Scientist: The target is bacterial ribosome-binding factor A: MSLRNERVRKTLMKEISDIILREIKDPNLSGVVSITDVEVSSDNSSARVYFSVFGDENAKKATAKALENNVSKIRHEVGKRIRLRHTPALHFVEDNSLERGAKVTELLNKISRGEI

The starting nanobody, numbered sequentially along its chain, is: QVQLQESGGGSVQAGGSLRLSCVASGSDIIVILFDWYRQAPGKQRELVAGIYIDGDTNYGDFVKGRFTISRDNAKNTVYLQMDSLKPEDTAVYYCAALILRGLVPVMLYWGHGTQVTVSS

Modelled complex:
């Protein structure tokens, strides 16, 4: 990975995280998502933006939908902040974490059974 | 409507302590998990500590035993006792809560954040 490609990747991670935190007014996106990695295509035309969601499958679906609904606004804000020839199209990809999702599912099951 | 309100932030010298609080309000809510996150300027938001409804806890590696998370389920309140504070702990601290409300799907909510500033 070139130094330029690595710098573009890190810059996108930083700016997308900040845009989601500061510019997107969606309750499902109010700092709930963590950007874990970005993979930029070789021609800089697109980027896979990996995100981690806190919670069960319903929370993951809500966050993914909110990101989809806001992807054009996020891309627009990226274009204002990063001086690339073309702003890459963004594709959000969920980065699954079994550590917290499994625990949440376990607790939800216990609640439904009246155990807690 | 669900709301999270943080309090307890402020300025302190290195080695000092602060106690953060966050209250979840709303009708018919069950808070499955409270988290504290922090974000310094130019850095990514990172998990500080979390506490589940059953009392199970987890901490970010950088905490190294300096912070203690606790919760009061009757008050829907989470606390973060922050001891041995360092200048690198300077950040906006956010409360996040995974909340079950009646029969609706569980949702994650965020507070507005409280500033913590640690001077050397």
């Amino acid at each position: 990975m070139s130094l330029r490609n690595e710098r573009v990747r890190k810059t996108l991670m930083k700016e997308i995280s900040d845009i989601i935190l500061r510019e997107i007014k969606d309750p499902n996106l109010s700092g709930v998502v963590s950007i874990t990695d970005v993979e930029v295509s070789s021609d800089n035309s697109s980027a896979r933006v990996y995100f981690s969601v806190f919670g069960d499958e319903n929370a993951k679906k809500a966050t993914a939908k909110a990101l989809e609904n806001n992807v054009s606004k996020i891309r627009h804000e990226v274009g204002k902040r990063i001086r690339l020839r073309h702003t890459p199209a963004l594709h959000f990809v969920e980065d699954n974490s079994l550590e917290r999702g499994a625990k949440v599912t376990e607790l939800l099951n216990k609640i439904s059974r009246g155990e807690i | 409507q669900v709301q999270l309100q943080e309090s307890g932030g402020g300025s302190v010298q290195a080695g000092g302590s602060l106690r953060l609080s966050c209250v979840a309000s709303g009708s018919d809510i069950i808070v499955i998990l409270f988290d504290w996150y922090r974000q310094a300027p130019g850095k990514q938001r990172e998990l500080v500590a979390g506490i589940y409804i059953d009392g199970d806890t987890n901490y970010g590696d950088f905490v190294k035993g300096r912070f203690t998370i606790s919760r009061d389920n009757a008050k829907n309140t989470v606390y973060l006792q922050m001891d041995s504070l360092k200048p690198e702990d300077t950040a906006v601290y956010y409360c996040a809560a995974l909340i079950l409300r009646g029969l609706v799907p569980v949702m994650l909510y965020w507070g507005h954040g409280t500033q913590v500033t640690v001077s050397s």

Colleague: Every structure and binding outcome here is a computed prediction, not a measurement.

Scientist: G102N and L108A change binder CDR3 residues with no steady target contact. Is this mutant predicted to bind more strongly?

Colleague: No, it appears comparable, so the start remains the running best. The mutant's pose is too uncertain to assign contacts.

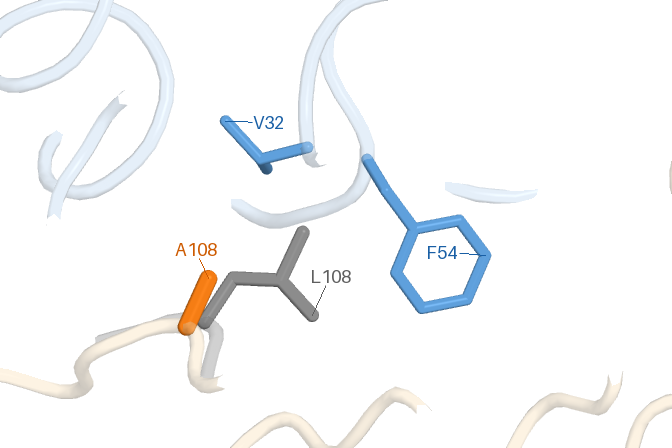
L108A on the earlier pose near target V32 and F54, with the old side chain gray, the new orange and target residues blue. Each close-up shows one of several predicted models, with close polar atoms joined by dashes; the text follows the consensus of the predictions, so the two can differ.

Scientist: In CDR2, G50 grazes target R100, Y52 rests against target K103 and L107, and I53 meets L107 too. Are G50Q, Y52Q and I53W expected to tighten or loosen binding?

Colleague: They are predicted to loosen it, with no reliable pose. Losing the aromatic ring may matter, but the changes can't be separated.

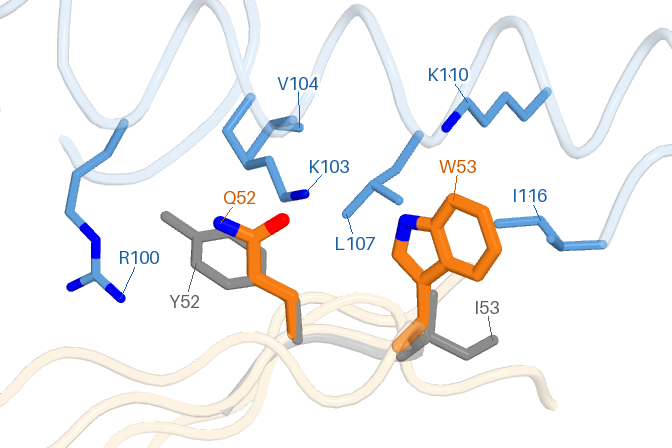
Y52Q and I53W on the earlier pose, near target K103 and L107.

Scientist: Y52R replaces that ring again, and L100R replaces a leucine brushing target L108 and I111. Enhancing, neutral or detrimental?

Colleague: Detrimental, in the prediction. The pose is unresolved, though arginine may sit poorly near target K103, which is also positive.

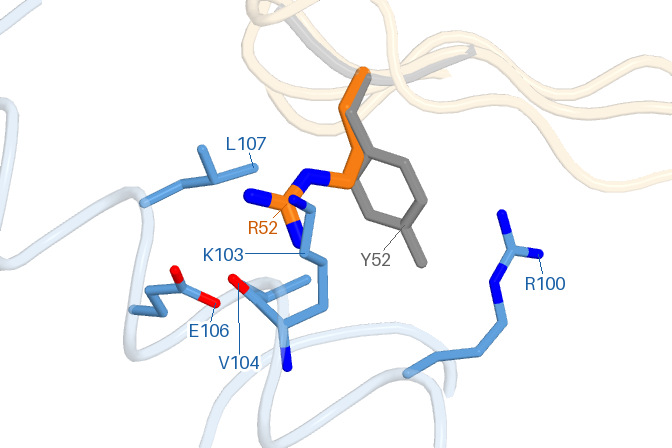
Y52R on the earlier pose, near target R100, K103 and L107.

Scientist: Does Y52R give better predicted affinity with N58G, which removes a hydrogen bond to target R100?

Colleague: No, poorer predicted affinity, again without a dependable pose. Both changes remove side chains that touch the target, so either could be responsible.

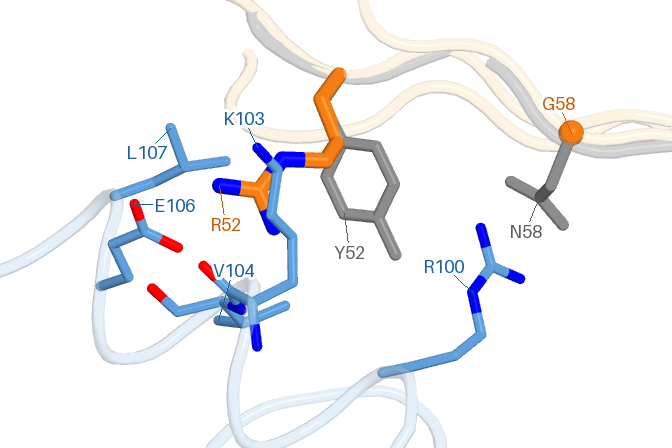
Y52R and N58G on the earlier pose, near target R100 and K103.

Scientist: Which way do G50Y and Y52Q, beside target R100 and K103, shift predicted affinity?

Colleague: Likely downward, and the placement is uncertain. Every mutant lacking Y52 has slipped, suggesting its ring is useful, although it never changes alone.

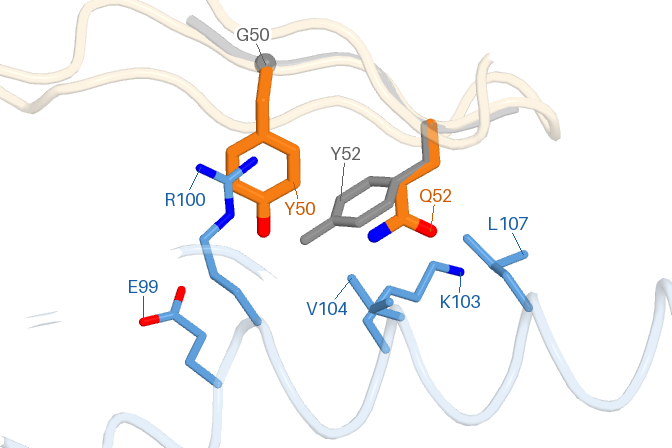
Y52Q and G50Y on the earlier pose, near target R100, K103 and L107.

Scientist: In CDR3, P105 has no steady contact and V106 touches target L108. Are P105I and V106I predicted to strengthen binding?

Colleague: Yes, predicted binding is far stronger, and this becomes the running best. The pose shifts. I105 nestles against target S17, I20, L21 and V33. I106 covers target V32, S34, F54 and L108, while hydrogen bonding through backbone to V33 and S34. Binder R101 gains a salt bridge to target D18, though binder N58 loses its hydrogen bond. Replacing proline plausibly lets the loop pair with the target's strand while both isoleucines bury hydrophobic surface.

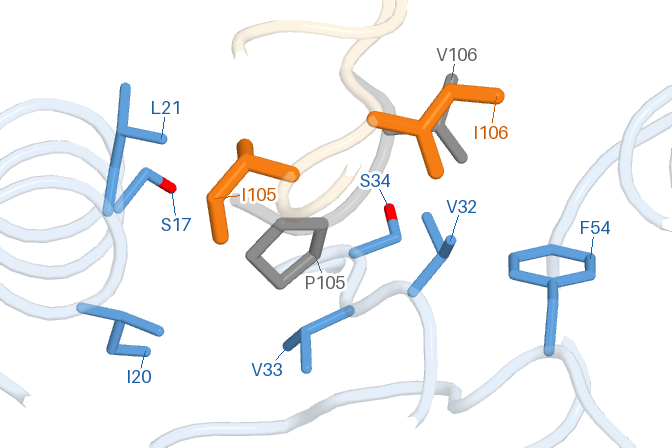
V106I and P105I, with the old binder on the new pose, near target L21, V33 and F54.

Scientist: Now I32V, D54E and V104R. I32 touches target L107 and L108, D54 meets target L107 and pairs with K103, and V104 touches target L21 and bonds to V33's backbone. Is the prediction tighter or looser?

Colleague: Tighter, as modelled, so all three join the running best. V32 keeps only target L107. E54 swaps its salt bridge to target K110 and reaches I116. R104 retains valine's contacts and adds hydrogen bonds to the backbone of target L21 and I24. Binder M107 also settles against the target. The longer polar side chains may help, but no single change can be credited.

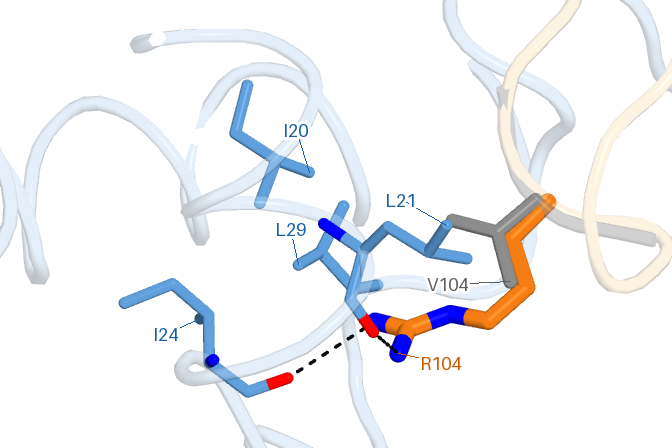
V104R near target I20, L21, I24 and L29.

Scientist: How would you classify R104V, I105Y and I106V, in the stretch lying along target L21 and V33?

Colleague: Strongly detrimental, by prediction, with no trustworthy pose. Valine can't supply arginine's side-chain hydrogen bonds, and swapping both isoleucines may spoil the fit.

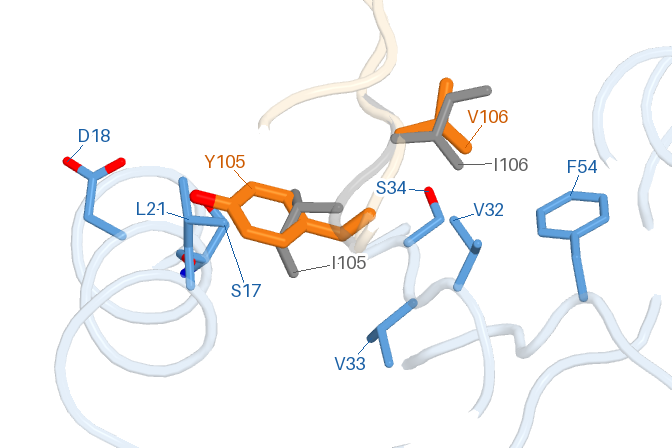
I106V and I105Y on the earlier pose, near target L21, V33 and F54.

Scientist: E54 pairs with target K110, and R104 bonds to the target's backbone. Do E54Y and R104I improve computed affinity?

Colleague: No, predicted affinity is far poorer. Y54 touches target K110 without a salt bridge. I104 keeps target L21 and the V33 pairing but loses the extra hydrogen bonds. Nonpolar contact apparently can't replace those polar links.

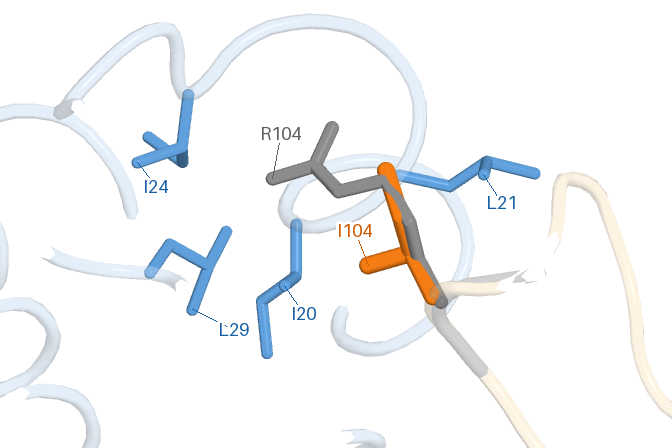
R104I near target L21 and I24.

Scientist: E54, D56 and R101 pair with target K110, K103 and D18, respectively. Where do E54W, D56E and R101I take predicted affinity?

Colleague: Likely sharply down. W54 and I101 still touch the target, but their salt bridges vanish. E56 keeps target K103 while approaching the like-charged E106. Poorer charge matching is a plausible cause.

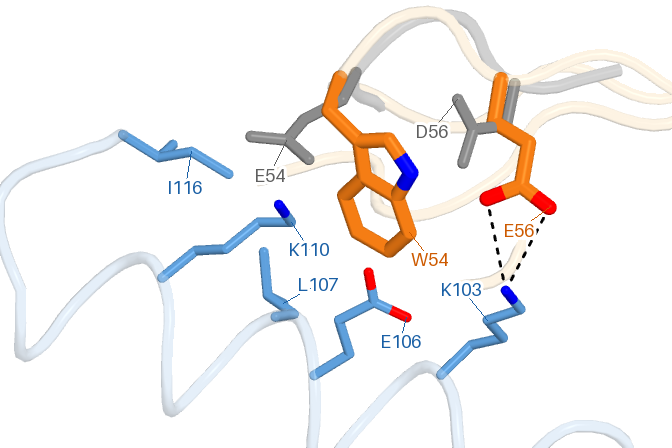
E54W and D56E near target K103, E106 and K110.

Scientist: E54N and R101K alter two of those bridging residues, and G102Y replaces a glycine skimming target L21. Is this mutant predicted to bind more strongly?

Colleague: No, it is predicted to be much weaker. Y102 gains contact with target L21, but N54 keeps only target L107, and K101 misses target D18. Positive charge alone seems insufficient at 101 in this combination.

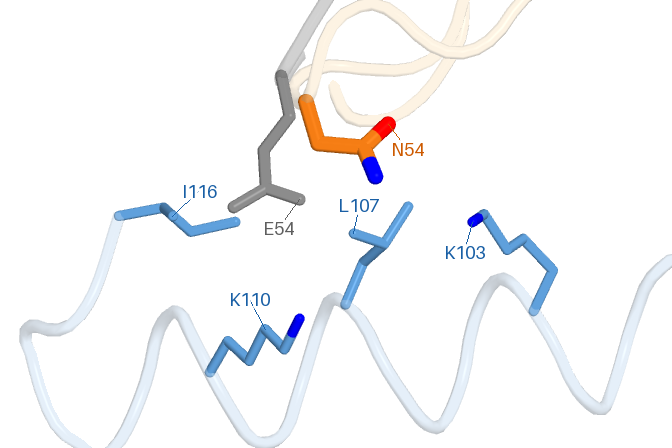
E54N near target L107, K110 and I116.

Scientist: L98 touches target V104, and I106 lies across target V32, S34, F54 and L108. Are L98D and I106L expected to tighten or loosen the complex?

Colleague: Loosen it, as modelled. D98 bridges to target R100, but binder D35 and L33 lose that residue, so the bridge is merely traded. L106 keeps the backbone bonds yet no longer covers target V32 and S34, suggesting shape matters.

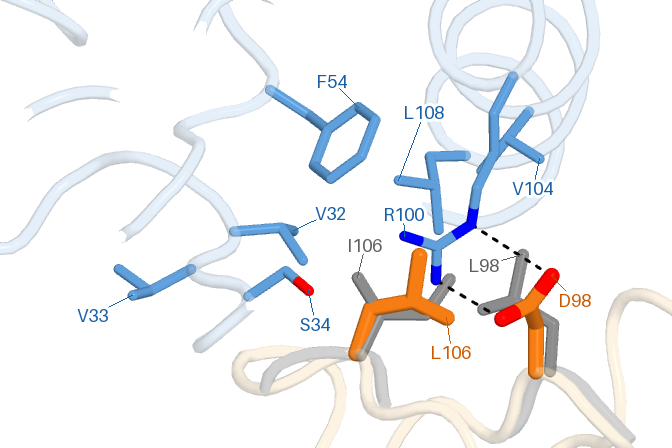
I106L and L98D near target V32, F54 and R100.

Scientist: R101E reverses the charge facing target D18, and M107L replaces a methionine spanning target M13, S17, S34 and I35. What is the effect?

Colleague: A large predicted loss. E101 forms no salt bridge, and L107 only grazes target S17 and I35. An acid likely suits D18 poorly, and leucine may lack methionine's reach.

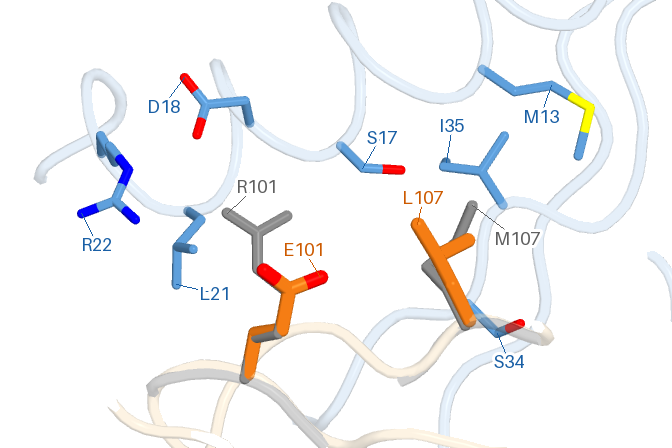
M107L and R101E near target M13, S17, D18 and I35.

Scientist: Do Y52W, G102R and I105Y improve predicted affinity? The old residues meet target K103 and L107, skim target L21, and fill the patch around target I20, respectively.

Colleague: No, it is predicted to be far poorer. W52 touches more of the target, and Y105 hydrogen bonds to target S17 and I35 but leaves I20 and L21. R102 nears the positive target R22, and binder R101 loses its bridge. The added contacts apparently don't repay those costs.

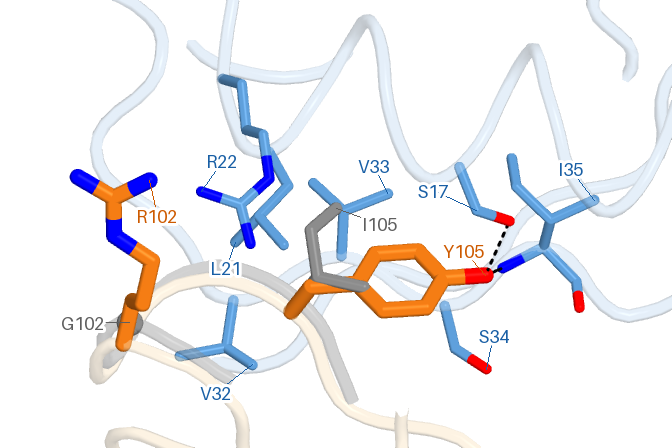
I105Y and G102R near target S17, L21, R22 and I35.

Scientist: I30 touches target I111, and I106 sits on the target strand. Which direction for I30W and I106M?

Colleague: Predicted affinity drops. W30 adds target I116. M106 adds target V104 but, like leucine, gives up its side-chain contact with target V32 and S34. Isoleucine's branching may fit that surface better.

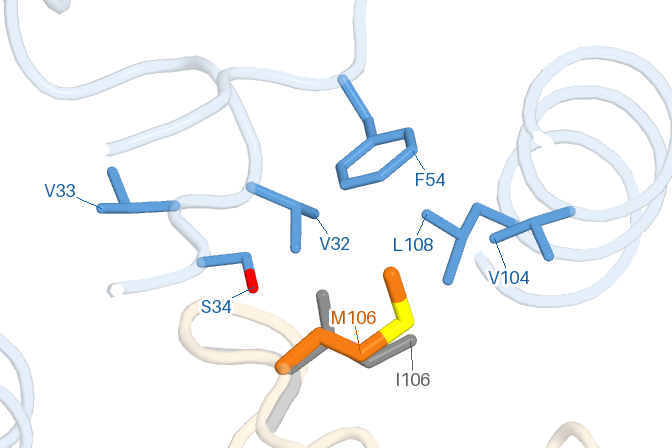
I106M near target V32, S34, F54 and V104.

Scientist: Y52 lies against target K103 and L107, D56 pairs with K103, and L103 brushes target V32 and I111. With Y52F, D56K and L103F, is the mutant predicted to bind more strongly?

Colleague: No, it is predicted to be weaker. F52 keeps tyrosine's contacts and F103 touches target I111 and S112. K56 can't pair with another lysine, and binder E54 switches from target K110 to K103, probably leaving the charges less well satisfied.

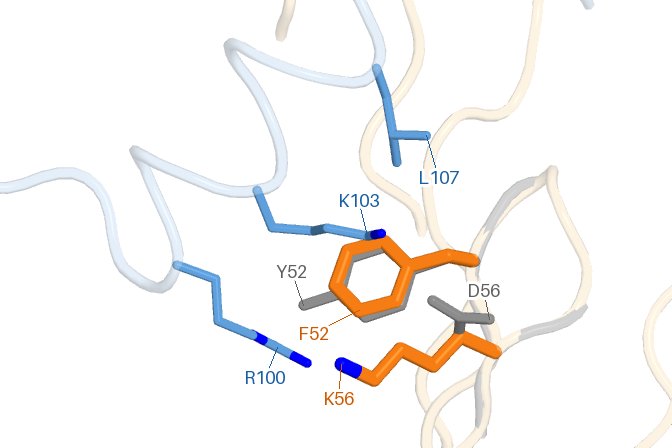
Y52F and D56K near target R100, K103 and L107.

Scientist: D35 pairs with target R100, R101 with target D18, and M107 reaches target M13 and I35. Do D35E, R101F and M107I make the modelled complex tighter or looser?

Colleague: Much looser, in the prediction. E35 keeps its bridge, but F101 retains only target L21, and I107 just skims target S17. Losses at 101 and 107 again seem the likelier explanation.

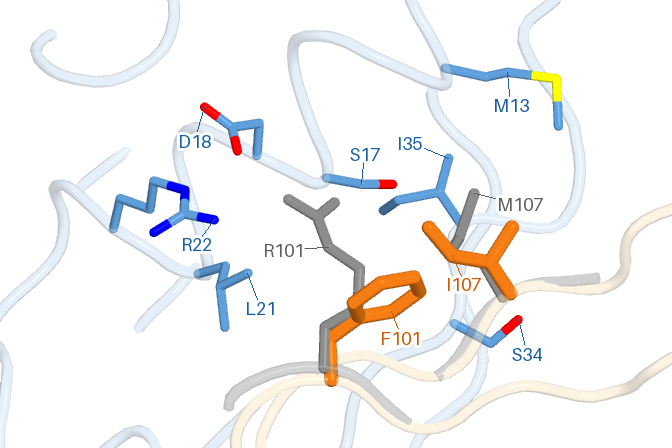
R101F and M107I near target S17, D18 and L21.

Scientist: How do you rate R104V, I105E and I106V, along target L21 and the V33 strand?

Colleague: Predicted to be very detrimental, without a credible pose. Glutamate would put a charge in a largely hydrophobic patch, though both valines also appear in an earlier steep loss.

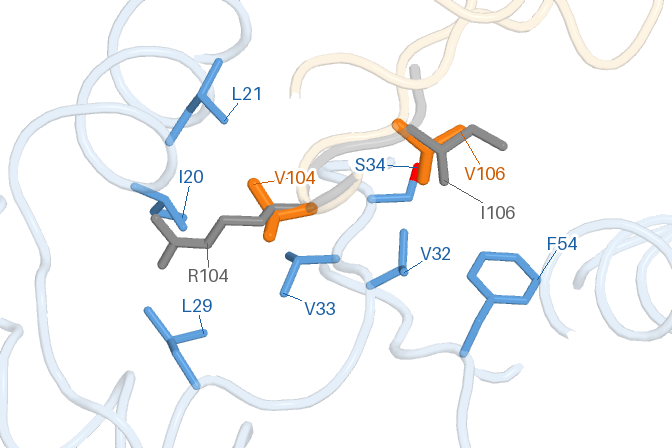
I106V and R104V on the earlier pose, near target L21, V32 and F54.

Scientist: With I105 kept, do R104E and I106V at that same site give better computed affinity?

Colleague: No, far poorer predicted affinity, and the pose is uncertain. Glutamate can't donate arginine's hydrogen bonds, and valine offers less surface to bury. Either may contribute.

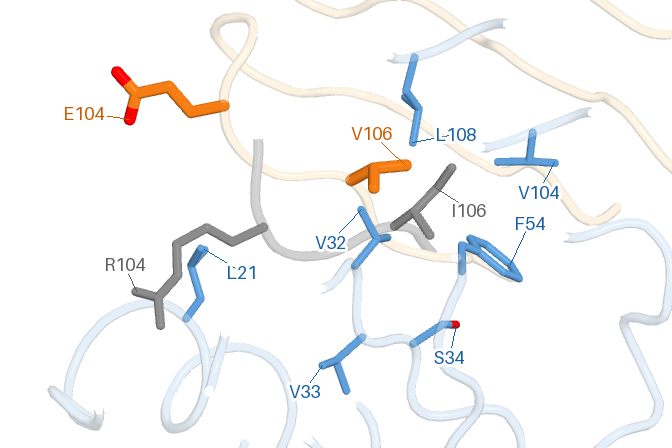
I106V and R104E near target L21, V33 and F54.

Scientist: Which design is best overall?

Colleague: The one carrying I32V, D54E, V104R, P105I and V106I, predicted to bind far better than the start, with a confident interface: QVQLQESGGGSVQAGGSLRLSCVASGSDIIVVLFDWYRQAPGKQRELVAGIYIEGDTNYGDFVKGRFTISRDNAKNTVYLQMDSLKPEDTAVYYCAALILRGLRIIMLYWGHGTQVTVSS

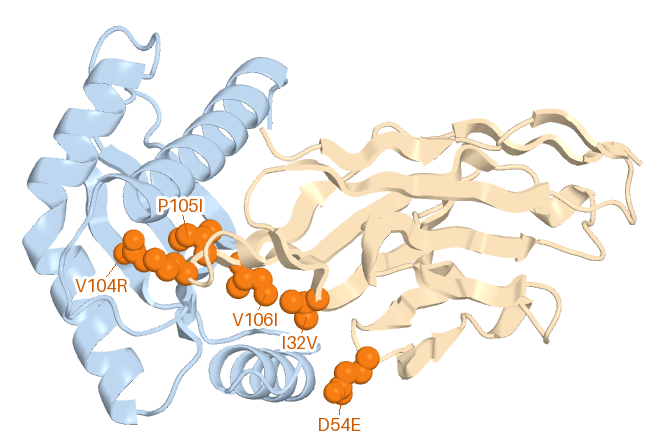
The final complex, with the target pale blue, the binder pale orange and changed side chains as orange spheres.

Scientist: What does this target want from a binder?

Colleague: The predictions favor a CDR3 that pairs backbone with target V33, with isoleucines at 105 and 106 covering target I20, L21, V32 and F54, and a long, flexible methionine at 107. They favor arginine at 104 for backbone hydrogen bonds and at 101 for target D18. Along the target helix bearing L107, they favor Y52 and other hydrophobic contacts, with acids at binder 35, 54 and 56 facing target R100, K110 and K103.

They disfavor trading salt bridges for bulk, placing like charges together, and reshaping side chains at 105 to 107. Since changes always come in groups, these preferences for individual positions remain inferences.